# Side-chain swaps in a minibinder against a putative maltose metabolism regulator

This site poses a problem of mixed chemistry: a binder must cover aromatic and aliphatic side chains on helices and loops while accommodating the charges and exposed backbone between them. The target is a putative regulator for maltose metabolism from Enterobacterales, and the binder is a 93-residue minibinder.

Target sequence: MKKDWHQADIIAALHKQRTSMAALSRSAGLSASTLANALVRPWPKGEWLIAEVLGIHPAEIWPSRYYGQDGELIDRKIRIRTKSH

Starting binder: SKEDKEFFKFVKKRLEKILKKMKKEGKSAKEIKNAQRHIKMFFYGPQYVGKPTKAQKELRKLKLKAAKLGNWSDMSEKDRKKRNKLAAEIFSQ

This is the structural model for those sequences.
Amino acid sequence: MKKDWHQADIIAALHKQRTSMAALSRSAGLSASTLANALVRPWPKGEWLIAEVLGIHPAEIWPSRYYGQDGELIDRKIRIRTKSH
Amino acid sequence: SKEDKEFFKFVKKRLEKILKKMKKEGKSAKEIKNAQRHIKMFFYGPQYVGKPTKAQKELRKLKLKAAKLGNWSDMSEKDRKKRNKLAAEIFSQ
Repeated sequence: MKKDWHQADIIAALHKQRTSMAALSRSAGLSASTLANALVRPWPKGEWLIAEVLGIHPAEIWPSRYYGQDGELIDRKIRIRTKSH
Repeated sequence: SKEDKEFFKFVKKRLEKILKKMKKEGKSAKEIKNAQRHIKMFFYGPQYVGKPTKAQKELRKLKLKAAKLGNWSDMSEKDRKKRNKLAAEIFSQ
């Protein structure tokens, strides 16, 4: 089973992309500490926000949250404004 | 649109290149299928089959620019702040 990234590695990766957890949280209209909740518990929208900035799929950061028991990538439903098919 | 065509062409080329490399390396069909999903989800997000919003189109444009430069750290600070705002708009709604 692939292991999730350590919180320290996620934070360091954001710094390498010239931002921070707090700065990203504030850009989303949240308190500076709120986005960090994605590091401790499942929160698909927060996970995608972090992953987008890192330039990788969130399943690479949190395999335990995105892969089912059969090893297939699962669809973590999130609500995003768009027109459906 | 011309911008949408350029973005999809870039994604298609990148997919073909990665998949060709994976086949040369002897990767399994399951590994190749999973890589396709990861690349598509990265570029389009979880709703890639729907019509993109204005924010999604703008973020795709920035992703293309960042990918051509290498990564986000090579982009201007203005572009990195715009990335954060667009991502927040897309994923916080």

All structures and binding outcomes here are computed, not measured. Each mutant carries swaps in the binder and is compared with its parent, the best design up to that point.

## His38Arg

The mutant's predicted affinity is about the same as the parent's. On binder helix 2, histidine rests against target His57 and hydrogen-bonds to target Tyr67. Arginine keeps both contacts, reaches target Ala59 and Leu73, and forms a salt bridge with target Glu60. The cost of ordering a flexible side chain may offset these additions. His38 stays.

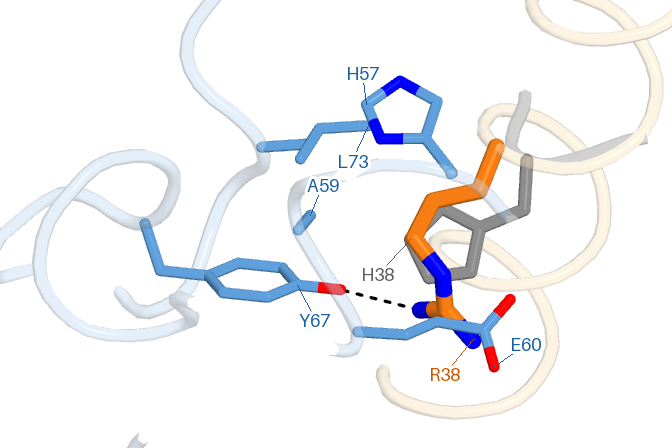
His38Arg near target His57, Glu60 and Tyr67, with the old side chain gray, the new one orange and target residues blue. Throughout, dashed lines are the polar contacts of just the one model drawn; a bond that most other predictions lack is treated as absent in the text.

## Phe42Gln

Carrying Phe42Gln, the binder forms a modelled interaction that roughly matches the parent's. The helix 2 ring covers target Gly55 and Ile56, whereas glutamine only grazes the glycine. A new hydrogen bond from binder His38 to target Glu60 may compensate. The swap is not kept.

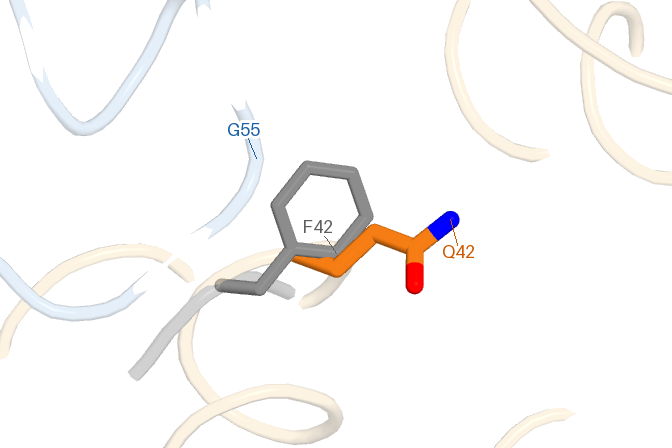
Phe42Gln beside target Gly55, with the old binder laid onto the new pose.

## Trp72Ile/Ala88Lys

Following these swaps, the target is expected to be bound less well. In the parent, loop residue Trp72 brushes target Gln17 and Val53, and Ala88 on helix 4 sits against target Ala28. The mutant cannot be placed reliably. Lysine may crowd a close contact, but losing the indole could also matter.

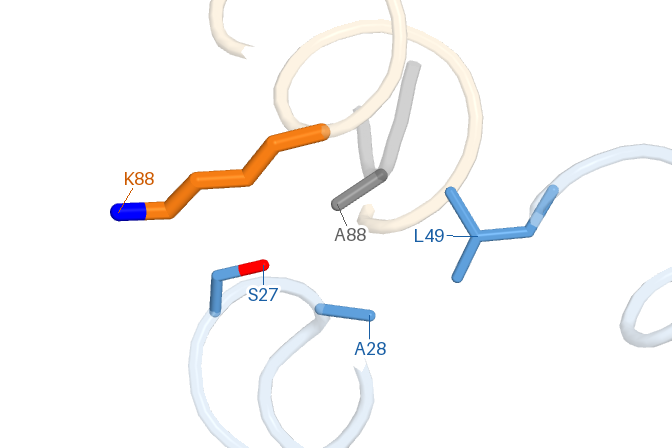
Ala88Lys near target Ser27, Ala28 and Leu49.

## Arg83Lys

Relative to the parent, Arg83Lys weakens the predicted association. The helix 4 arginine lies against target Val53, while the lysine mutant has no dependable pose. Conserving the charge is not enough here, and the contacts do not show why.

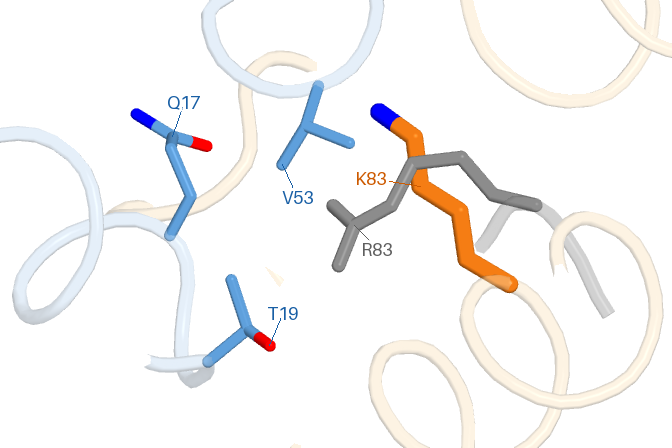
Arg83Lys laid onto the parent's pose, near target Gln17, Thr19 and Val53.

## Gln56Tyr

Gln56Tyr gives what is predicted to be a poorer binder. The helix 3 glutamine only skims target Ile80 and Arg81. A rigid ring may not fit this margin, although the mutant's placement is too uncertain to tell.

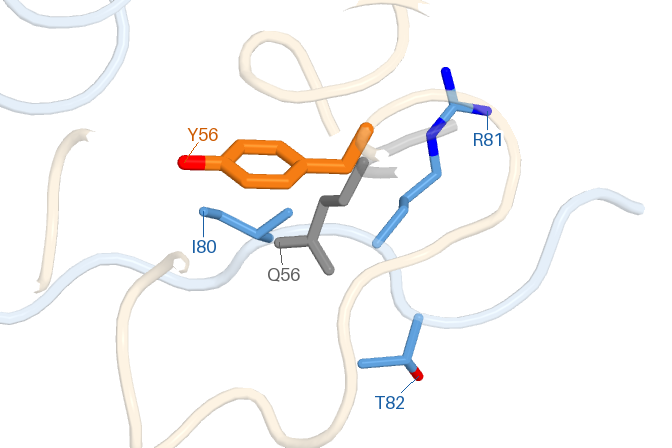
Gln56Tyr near target Ile80, Arg81 and Thr82.

## Lys63His/Arg80Pro

Computed affinity is lower than the parent's, and no clear pose emerges. Lys63 on helix 3 pairs with target Glu52, and Arg80 on helix 4 leans on target Arg18. Shorter, mostly neutral histidine probably forfeits the salt bridge, while proline may distort the helix.

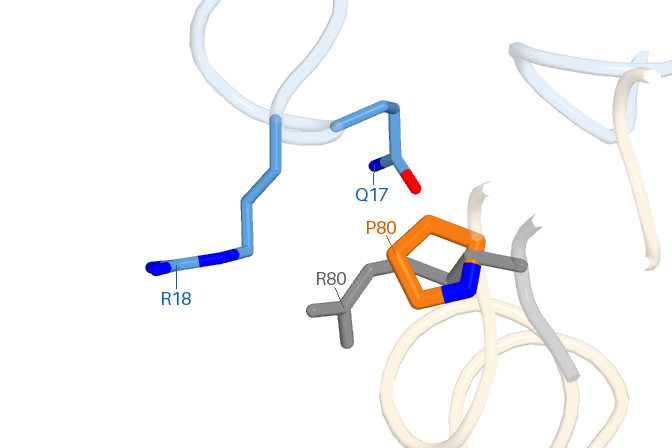
Arg80Pro beside target Gln17 and Arg18.

## Gly50Arg/Gln93Tyr

With this pair, the binder forms a weaker predicted interaction, of uncertain geometry. Both original loop residues make only glancing contacts, Gly50 with target Lys83 and Gln93 with target Lys45, Arg79 and Arg81. Arginine could restrict the loop or repel the target lysine, but neither swap is tested alone.

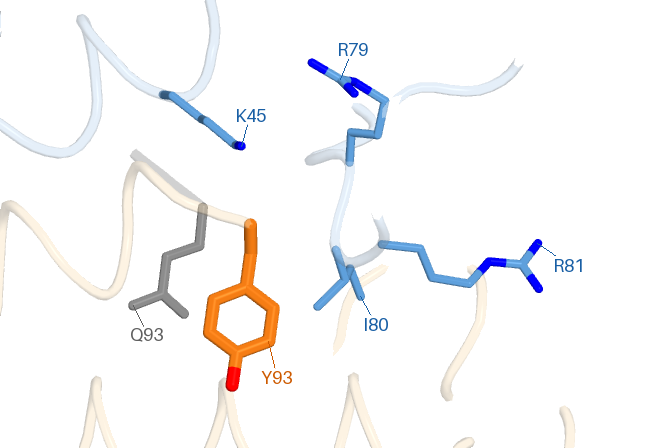
Gln93Tyr near target Lys45, Arg79, Ile80 and Arg81.

## Met41Tyr/Leu59Phe

After these swaps, the target is predicted to be held less well. Met41 on helix 2 nestles against target Trp48 and His57, and Leu59 on helix 3 meets target Glu52. Either new ring may be too bulky, though no trustworthy complex is available to confirm this.

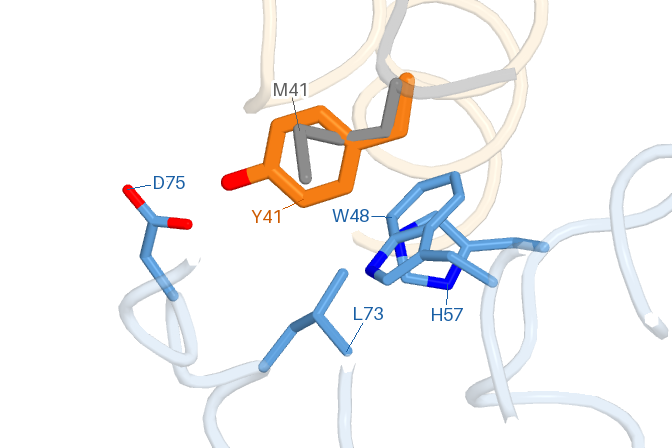
Met41Tyr among target Trp48, His57, Leu73 and Asp75.

## Gln56Tyr/Lys63Leu

Compared with the parent, this pair weakens the modelled association and leaves the pose unresolved. Leucine cannot reproduce the lysine's salt bridge to target Glu52. However, Gln56Tyr is unfavorable by itself, so the bridge's contribution remains unclear.

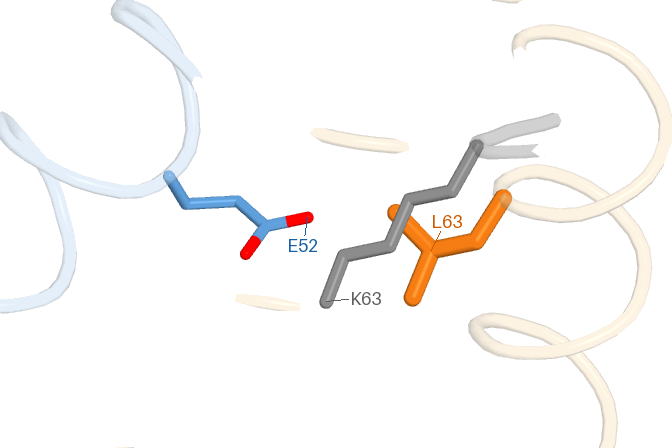
Lys63Leu opposite target Glu52.

## His38Gly/Gln93Tyr

The prediction for this mutant: likely a poorer binder, without a settled pose. Glycine removes the side chain that meets target His57 and Tyr67 and may loosen helix 2. The terminal tyrosine, replacing a lightly engaged glutamine, may also contribute.

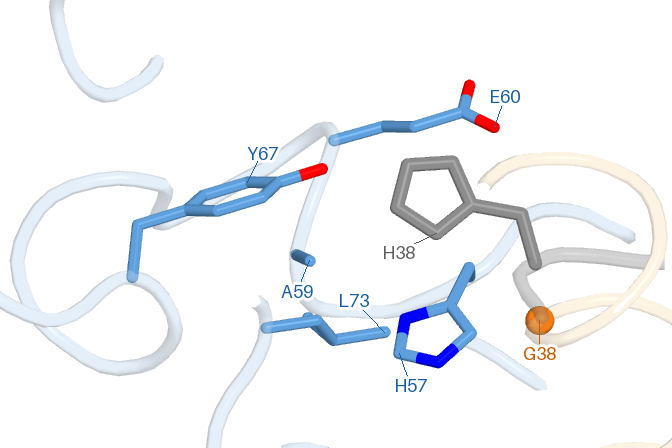
His38Gly laid onto the parent's pose, near target His57, Glu60 and Tyr67.

## Met41Glu

The mutant's predicted affinity is far higher than the parent's. Glutamate preserves the packing against target Trp48 and hydrogen-bonds to target His57, which methionine merely touches. Its methylene groups plausibly suit the indole while its carboxylate satisfies the imidazole.

Binder Asn34 also gains hydrogen bonds to the backbone of target Gly71 and Leu73. Binder Leu59, Arg80 and Asn84 give up contacts with target Glu52, Arg18 and Thr19, respectively. This mutant becomes the parent.

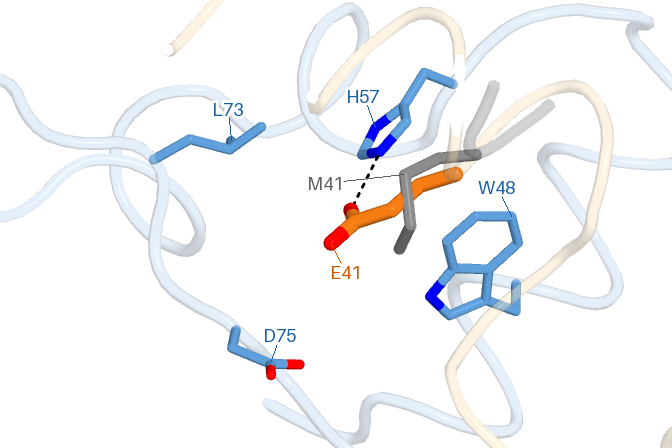
Met41Glu among target Trp48, His57, Leu73 and Asp75.

## Lys63Arg

Carrying Lys63Arg, the binder forms a weaker computed interaction, although both residues make the salt bridge with target Glu52. Binder Trp72 loses its packing against target Leu54, and binder Arg83 its hydrogen bond to target Gln17, while binder Asn34 and His38 gain contacts with target Tyr67. The larger cation may shift how the binder sits.

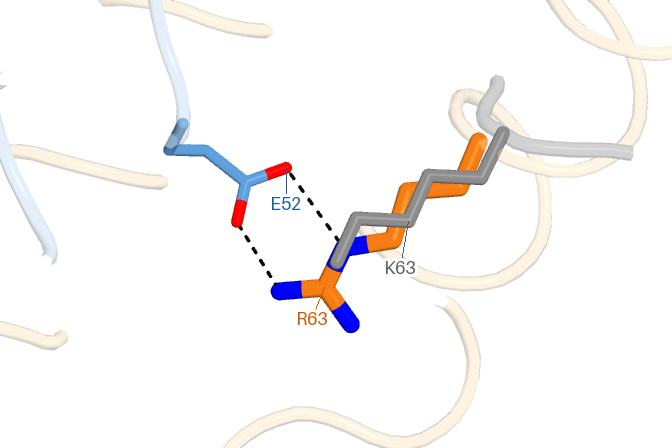
Lys63Arg opposite target Glu52.

## Gln56Tyr/Leu59Tyr

Following these swaps, the target is expected to be bound far less well, and no reliable arrangement is found. The parent's Gln56 and Leu59 scarcely reach target Ile80 and Glu52, respectively. Light contact apparently need not mean room for aromatic rings on helix 3.

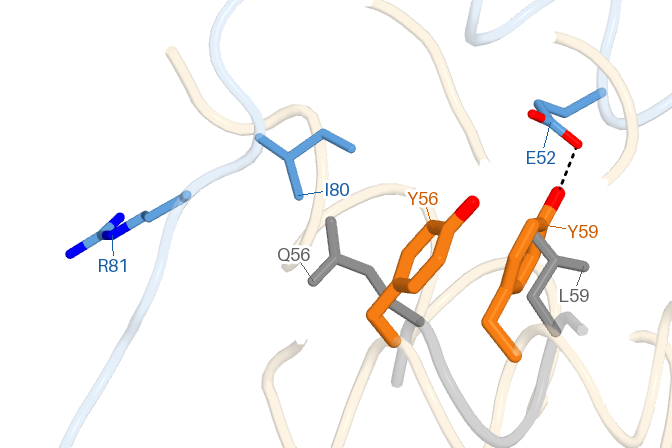
Gln56Tyr/Leu59Tyr near target Glu52, Ile80 and Arg81.

## Arg37Met/Arg83Tyr

Relative to the parent, this pair leaves the predicted association about unchanged. On helix 2, methionine loses arginine's hydrogen bond to the backbone of target Leu73. Tyrosine trades hydrogen bonds with target Gln17 and Val53 for bonds to the side chain and backbone of target Glu52. Gains and losses may cancel, and neither swap is kept.

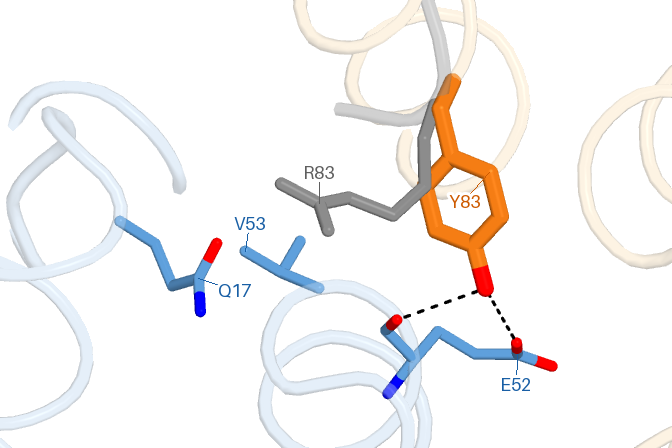
Arg83Tyr near target Gln17, Glu52 and Val53.

## Phe43Tyr/Arg83Val

This pair yields what is predicted to be a better binder. Position 43 on helix 2 has no persistent target contact with either ring. Valine gives up arginine's hydrogen bonds and only grazes target Glu52 and Val53. The contacts do not explain the gain, and neither swap can be credited alone. Both pass into the new parent.

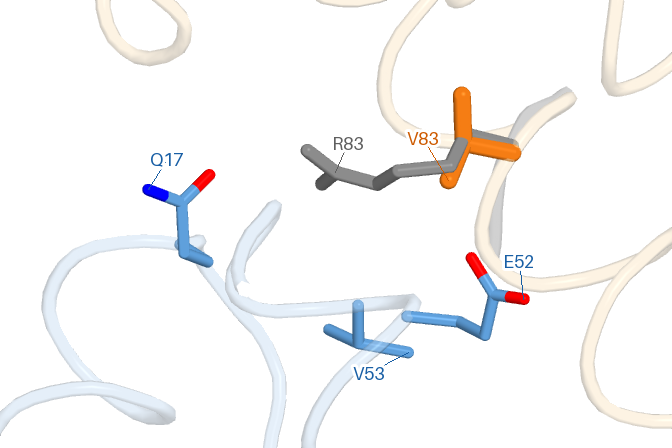
Arg83Val near target Gln17, Glu52 and Val53.

## Arg37Leu/Glu41Asp

Modelled affinity is about level with the parent's. Leucine still lies against target Leu73, though without the backbone hydrogen bond. Aspartate retains the contact with target Trp48 and the hydrogen bond to target His57, suggesting that either carboxylate can serve. The parent is retained.

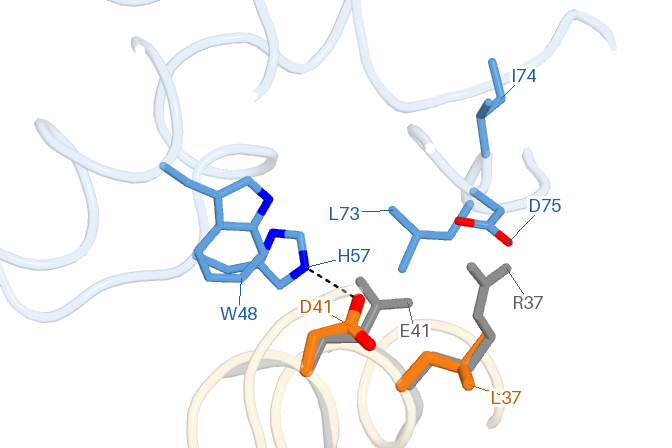
Arg37Leu/Glu41Asp near target Trp48, His57 and Leu73.

## Arg37Gly

With Arg37Gly, the binder forms a weaker predicted interaction. Glycine loses the hydrogen bond and most of the contact with target Leu73. Methionine does likewise yet is tolerated in a double mutant, so glycine's poor helix propensity is a plausible cause.

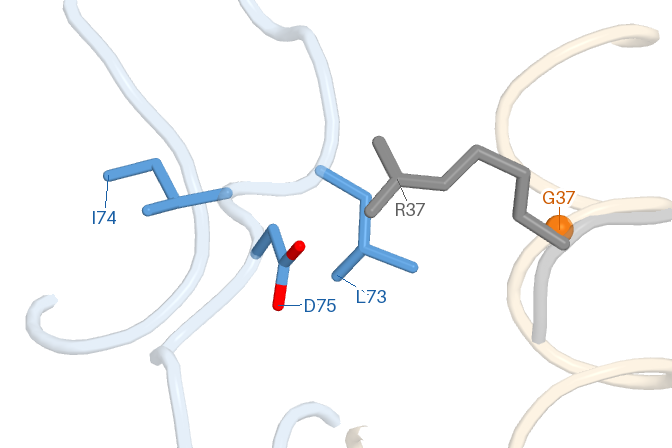
Arg37Gly beside target Leu73, Ile74 and Asp75.

## Glu41Met/Trp72Phe

After these swaps, the target is predicted to be bound far more weakly. Methionine touches target Trp48, His57 and Leu73 but loses the hydrogen bond to the histidine. Phenylalanine still covers target Leu54 and Gly55 but lacks the indole NH for bonding to the backbone of target Val53. The earlier Met41Glu result implicates the reversion, while the share due to Trp72Phe is unknown.

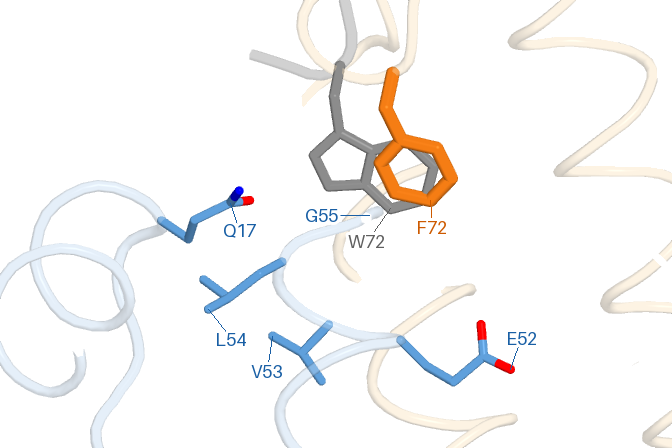
Trp72Phe near target Val53, Leu54 and Gly55.

## Met41Glu/Phe43Tyr/Arg83Val

The best design overall carries these three swaps. It has a confidently modelled interface and is predicted to bind far better than the starting binder.

Final binder: SKEDKEFFKFVKKRLEKILKKMKKEGKSAKEIKNAQRHIKEFYYGPQYVGKPTKAQKELRKLKLKAAKLGNWSDMSEKDRKKVNKLAAEIFSQ

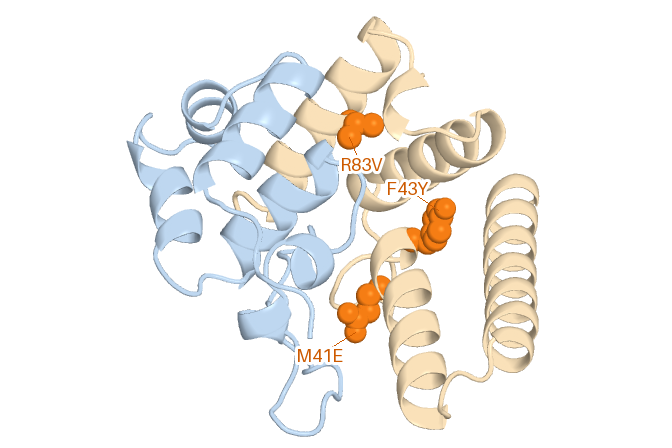
The final complex, with the target pale blue, the binder pale orange and Met41Glu/Phe43Tyr/Arg83Val as orange spheres.

## What the target asks of a binder

The predictions most clearly favor a carboxylate at binder position 41, lying against target Trp48 and hydrogen-bonding to target His57. Nearby, position 37 appears to need a helix-forming side chain, and position 38 accepts histidine or arginine. Lysine is preferred at 63, opposite target Glu52. Valine at 83 is favored together with tyrosine at 43.

The modelled interface also rests on binder Asn34, which bonds to the backbone of target Gly71 and Leu73, and on hydrophobic binder Pro46, Ile90 and Phe91, which together cover target Trp48, Ile78 and Ile80. None of these is varied. Binder Trp72 and Ala88 seem worth keeping, though the evidence comes only from paired swaps.

The predictions disfavor tyrosine at binder position 56, glycine at 37, arginine at 63 and lysine at 83. Less certainly, they also disfavor aromatic rings at 41, 59 and 93, glycine at 38 and proline at 80.